# Designing a minibinder against acylphosphatase

Target, acylphosphatase: MKKRLHIIVSGRVQGVFYRLTTKRQAKILNLTGWVKNKDDGTVEIIAEGEEENLRKLIAWCRKGPLIARIDNLETKWKEYKKEFEYFSVRY

Starting binder, 92 residues: MPRLTERQRERIDDVVVEAAIASVDRFVRQARQARTPEQLAAVIREYAAAMARVAERVLEELDDDTEAIRAAVYRLVDEVKDEIVDHVEEDF

Structure prediction before any mutation:
Amino acid sequence: MKKRLHIIVSGRVQGVFYRLTTKRQAKILNLTGWVKNKDDGTVEIIAEGEEENLRKLIAWCRKGPLIARIDNLETKWKEYKKEFEYFSVRY
Amino acid sequence: MPRLTERQRERIDDVVVEAAIASVDRFVRQARQARTPEQLAAVIREYAAAMARVAERVLEELDDDTEAIRAAVYRLVDEVKDEIVDHVEEDF
């Protein structure tokens, strides 16, 4: 079943290769959406796809690349909207 | 500088991350083993050389070596390199 997931990641998550590696993982998992840095120092992700693969994305986001430090990860599940054709980094 | 299309930017991002991830991971691990500023400086120099080779591999993979593409690839690779070095130095 397809779902929509909103994630906010806190910690040392900007300037640590997080957005590009998140995009890489999302593409492997056949997810669409986007990832961006927010002005408050967090990373925001919107992802759509199969719920099983969205759960795998959450698990990856808790680890991140080696230099990252993940302090908190907030998730909100929403209804699938088929809003996106691919997964992108937003700047 | 000529502006890249969204498609070109997305392609560059994809090829850069695939080409760079092993070099970045190796650097972080090696830097954490460094005991002196001189050892860290040597690891950083090796990493800089590795990331320059990454940029050239990306350009080969893209098979599009226009000045705009070349500038964009080097800008992104150098940004990733410099940001990671900054964090490693802060942790040292």

The binder meets the target with helices 1 and 3. The target's site combines hydrophobic side chains (V16, F17, L20, L66 and I67), mostly on loops, with the positive charges of R12, K23, R24 and K27. All structures and binding changes here are computed predictions, not observations.

## 1. D13E, D25L, H87K

What do D13E, D25L and H87K mean for binding?

Prediction: Improvement. On helix 1, the longer E13 keeps touching target L20, adding a salt bridge to K23 and a hydrogen bond to Y91. L25 lies against target L66, as aspartate did. On helix 3, K87 hydrogen-bonds to the backbone of target Q14 instead of G15. The mutations share the credit, and this mutant becomes the parent, the base for further changes.

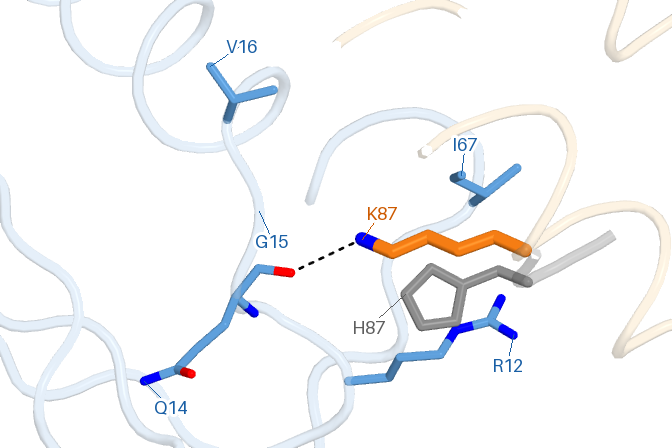
H87K with target R12, Q14, G15, V16 and I67, the old side chain gray, the new orange and the target blue. Here and below, any dashes link polar atoms that lie close in one sampled model; the description keeps to bonds found in a majority of the models.

## 2. I21V, R29L, V43L

What's the binding verdict on I21V, R29L and V43L?

Prediction: Unfavorable, with much weaker binding. Shortening residue 21 on helix 1 trades its contact with target R24 for F17, while positions 29 and 43 make no lasting contact before or after. Binder E10 also loses its backbone hydrogen bond to target K23. The parent stays.

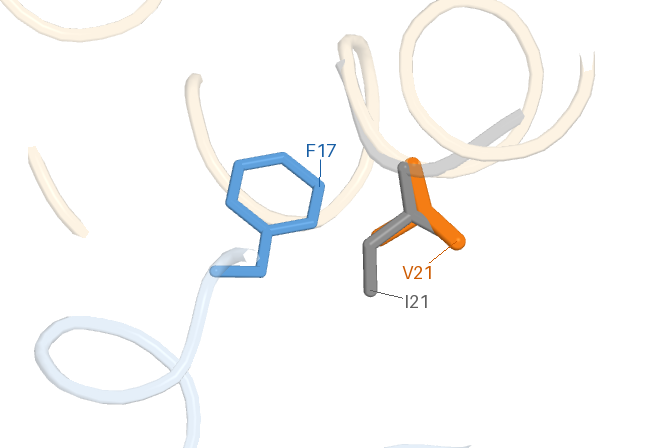
I21V beside target F17, with the old binder overlaid on the new pose.

## 3. E10S, E18W, V80F, E83M

Does the E10S, E18W, V80F, E83M mutant gain or lose affinity?

Prediction: It loses a great deal. No reliable bound arrangement emerges. In the parent, E10 and E18 pair with target K23 and R24, and V80 rests on target F17. Removing charges while adding bulk may spoil that fit.

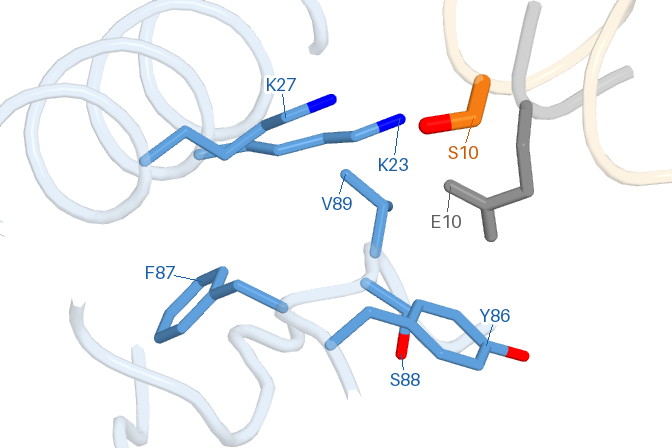
E10S overlaid on the parent's pose, near target K23, Y86 and S88.

## 4. D14N, E18W, L25Y, L76F

Is the D14N, E18W, L25Y, L76F mutant an improvement or a regression?

Prediction: A large regression. Its placement is uncertain. It gives up acids that paired with target K23, K27 and R24, and aromatic rings replace the leucines against target L66 and L20. Lost attraction or crowding could be responsible.

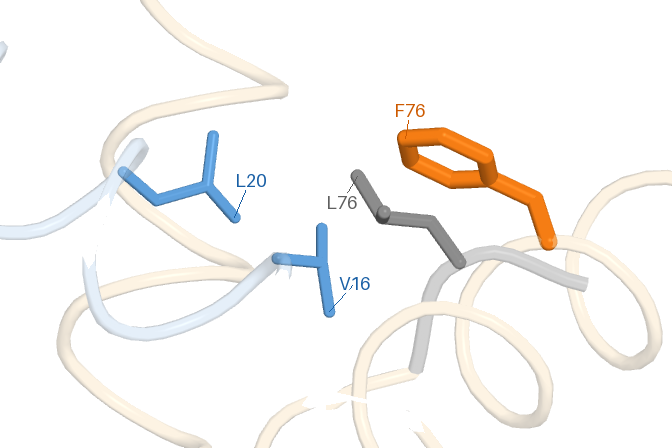
L76F overlaid on the parent's pose, near target V16 and L20.

## 5. L25N

Would you expect L25N to help the binder engage the target?

Prediction: Yes, it should help. Both side chains touch target L66 from helix 1. Binder V17, R29 and I84 regain contacts with target F17, L66 and V16, respectively, while binder E83 loses its hydrogen bonds to the target backbone. The small, polar asparagine may let the helices settle differently. This becomes the parent.

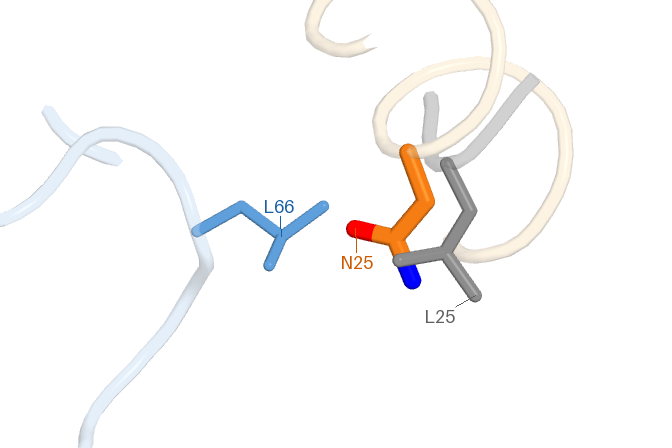
L25N beside target L66.

## 6. A41G

What is the binding consequence of A41G?

Prediction: None. This helix 2 position has no lasting target contact with or without its methyl group. The parent keeps alanine.

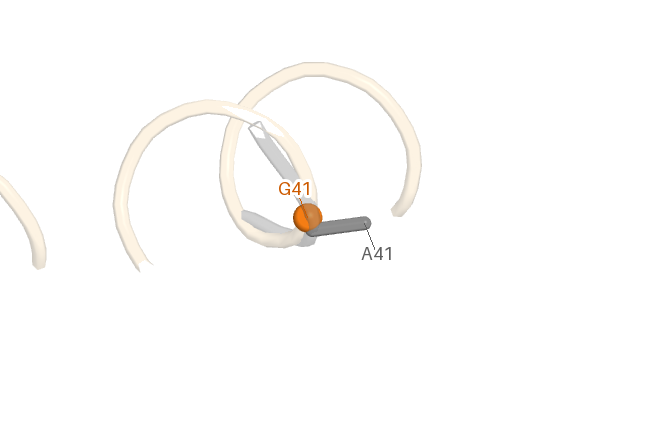
A41G, with no target residue near enough to show.

## 7. R9Q

What's the verdict on R9Q?

Prediction: Indifferent, with no real change in binding. Arginine on helix 1 only grazes target Y91 and glutamine makes no persistent contact, so little seems to be at stake. R9 stays.

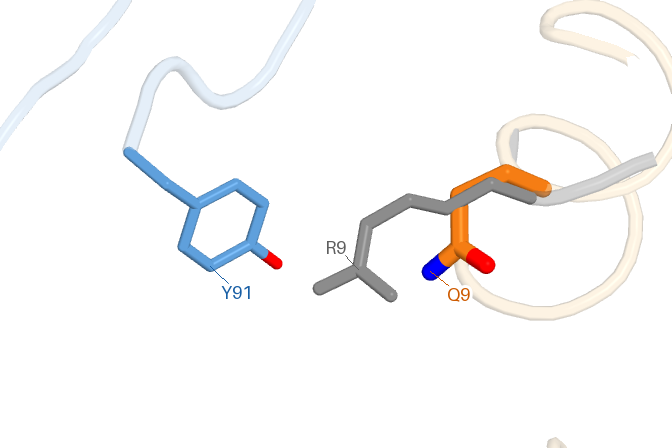
R9Q near target Y91.

## 8. V28Y

Does V28Y gain or lose affinity relative to the parent?

Prediction: It loses affinity. Like valine, tyrosine meets target L66 and I67, but its helix 1 neighbors R29 and R32 lose their hold on target L66. The larger ring may push the helix away from that loop. V28 stays.

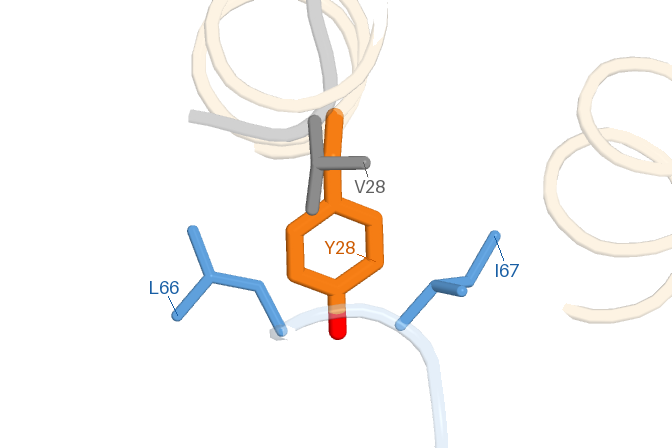
V28Y with target L66 and I67.

## 9. V24Y, I84W, V88W, D91E

Do V24Y, I84W, V88W and D91E make an improvement or a regression?

Prediction: A severe regression. The mutant cannot be placed with confidence. The parent's V24 and I84 meet target F17 and V16, and its V88 brushes target I67, so large aromatics may overfill the space along these loops.

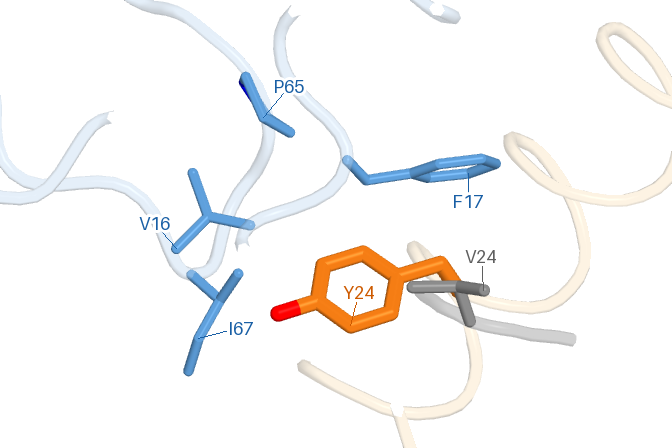
V24Y overlaid on the parent's pose, near target V16, F17, P65 and I67.

## 10. E10S, A42G, A68V, E83D

Should E10S, A42G, A68V and E83D help engagement?

Prediction: Yes, they should. S10 replaces a salt bridge to target K23 with a hydrogen bond, keeps its backbone bond, and no longer leans on target Y86 and S88. D83 still touches target G15, and positions 42 and 68 remain off the interface. The contacts don't clearly explain the gain. All four mutations enter the new parent.

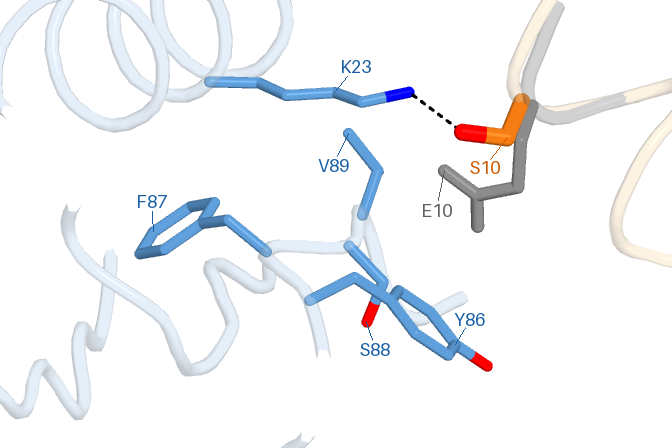
E10S with target K23, Y86 and S88.

## 11. V24Y, N25I, V80W, K87Y

Which word describes the binding effect of V24Y, N25I, V80W and K87Y?

Prediction: Decline, and a steep one. Y24 leaves target F17 for P65 and the backbone of L66 and I67, and binder Y87 bonds to the backbone of target Q14. I25 and W80 keep their predecessors' partners, but binder I21 loses target F17 and T21. The new hydrogen bonds apparently cannot repay the disturbed packing.

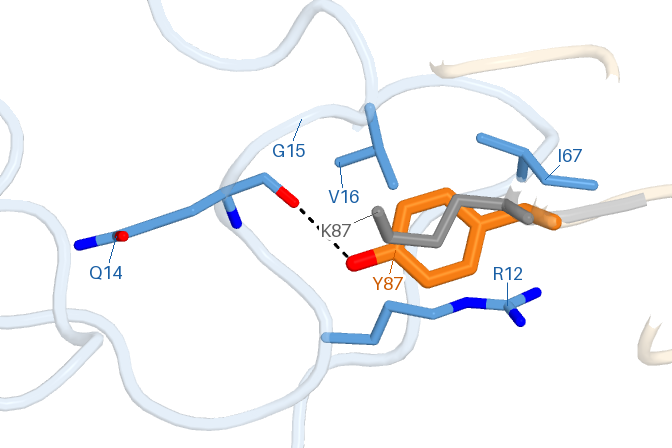
K87Y with target R12, Q14, G15, V16 and I67.

## 12. S10D, N25W, D83Y, D91Q

What's the binding verdict on S10D, N25W, D83Y and D91Q?

Prediction: Strongly unfavorable. No dependable complex results. Neutral Q91 cannot keep the salt bridge to target R12, and large rings replace small side chains beside target L66 and G15. These are plausible costs, though none is tested alone.

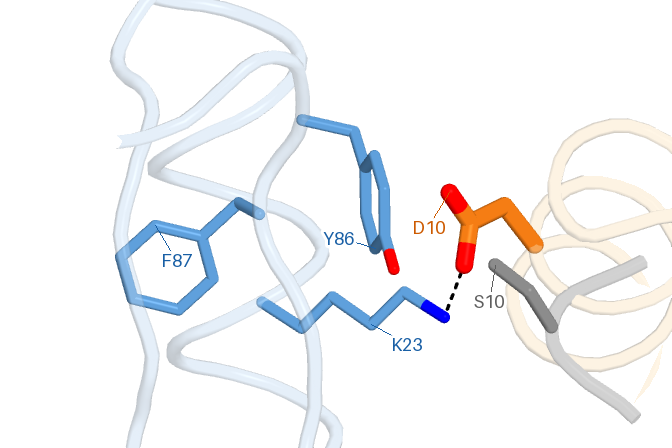
S10D near target K23, Y86 and F87.

## 13. V28I, V88F, D91E

Is affinity gained or lost with V28I, V88F and D91E?

Prediction: Lost, by a wide margin. I28 still meets target L66 and I67, and E91 still pairs with target R12. F88 loses valine's faint contact with target I67. Binder V17, I21 and R32 each lose a contact, suggesting that helix 1 shifts.

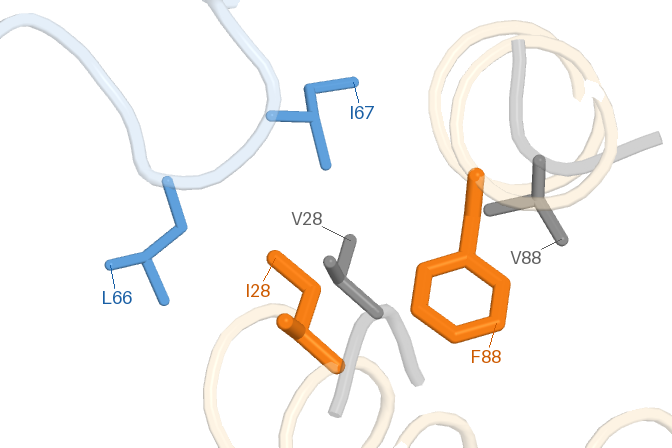
V28I and V88F with target L66 and I67.

## 14. E13M, E18Q, A20G, V88F

Is the E13M, E18Q, A20G, V88F mutant a step forward or back?

Prediction: A long step back. Its bound position is unresolved. Neutral residues at 13 and 18 cannot form the parent's salt bridges to target K23 and R24. G20 may also loosen helix 1, and F88 adds bulk near target I67.

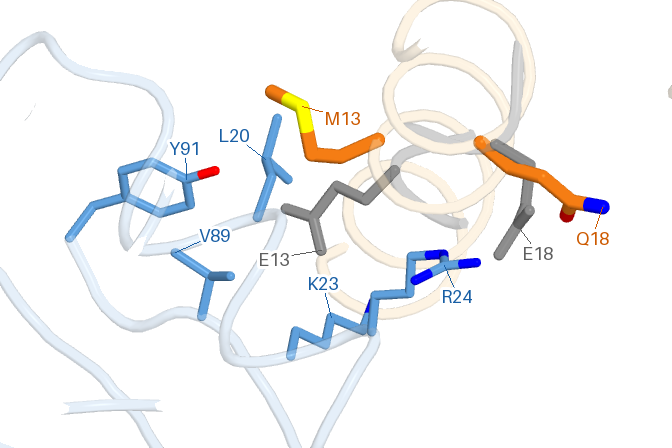
E13M and E18Q overlaid on the parent's pose, near target L20, K23, R24 and Y91.

## 15. R9I, E18W, I21G

Would you expect R9I, E18W and I21G to help?

Prediction: No, they should greatly hinder engagement. No trustworthy arrangement is found. Glycine removes the side chain that lay against target F17, T21 and R24, while tryptophan removes the charge paired with target R24. Both probably matter more than peripheral position 9.

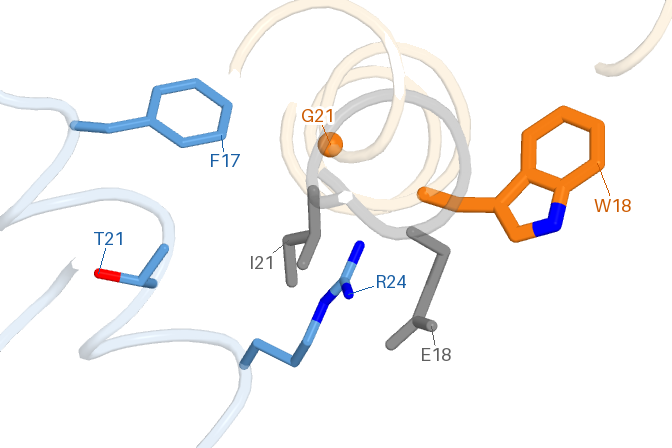
I21G and E18W near target F17, T21 and R24.

## 16. V88F

What does V88F alone mean for binding?

Prediction: Decline, a large one. Phenylalanine on helix 3 presses against target I67, which valine only brushed, and binder R32 now sits near the likewise positive target R12. Crowding and repulsion are plausible causes. This mutation could by itself account for mutants 13 and 14, though that does not clear their other changes.

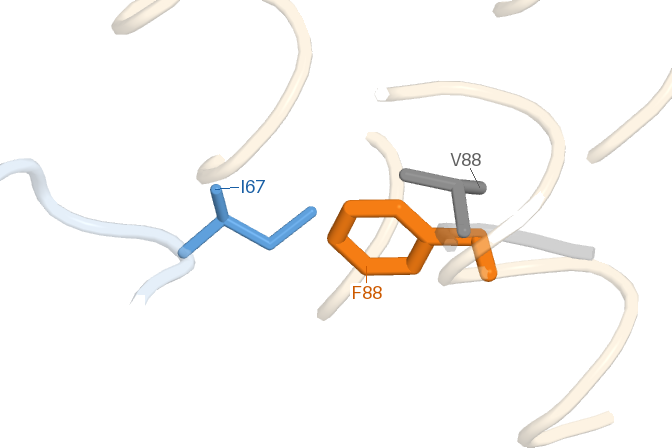
V88F beside target I67.

## 17. S10E, E13D, K87H

What's the verdict on S10E, E13D and K87H?

Prediction: Unfavorable, with weaker binding. All three restore starting residues. E10 regains its salt bridge to target K23, and H87 bonds to the backbone of target Q14 and G15. The shorter D13 still pairs with target K23 but loses V89 and Y91. Reach at position 13 may matter, although it is not isolated here.

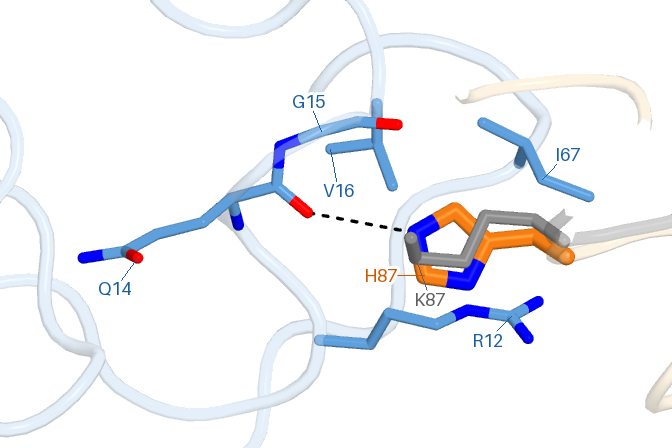
K87H with target R12, Q14, G15, V16 and I67.

## 18. R29K

Does R29K gain or lose affinity?

Prediction: Neither. Lysine lies against target L66 from helix 1 as arginine does, and the two long, positive side chains seem interchangeable here. The parent keeps R29.

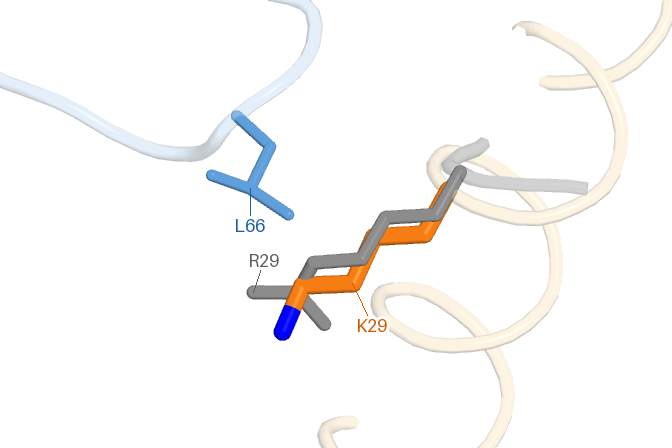
R29K beside target L66.

## What does this target want from a binder?

The best design is mutant 10, predicted to bind far better than the start. It carries E10S, D13E, D25N, A42G, A68V, E83D and H87K.

Final binder: MPRLTERQRSRIEDVVVEAAIASVNRFVRQARQARTPEQLAGVIREYAAAMARVAERVLEELDDDTEVIRAAVYRLVDEVKDDIVDKVEEDF

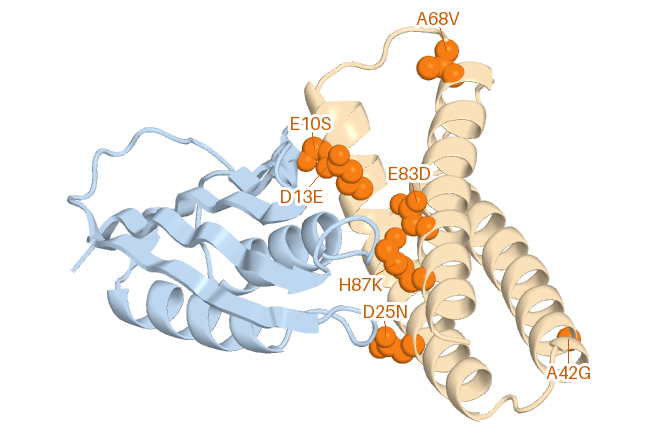
The final complex, target pale blue and binder pale orange, with side chains that differ from the start as orange spheres.

The predictions favor acids that face the target's positive charges: binder E13, D14 and E18 toward target K23, K27 and R24, and binder E90 and D91 toward target R12. They also favor modest aliphatic side chains at binder V17, I21, V24, V28, L76, V80 and I84, covering the hydrophobic surface. Asparagine beats leucine at binder position 25, while S10, E13, D83 and K87 are supported only in combinations.

The predictions argue against aromatic bulk beside target L66 and I67, most directly at binder positions 28 and 88. Every mutant that removes binder E18 or shrinks I21 also fares far worse, though always alongside other mutations. The favored binder keeps these charge pairs and meets the target's loops with compact side chains.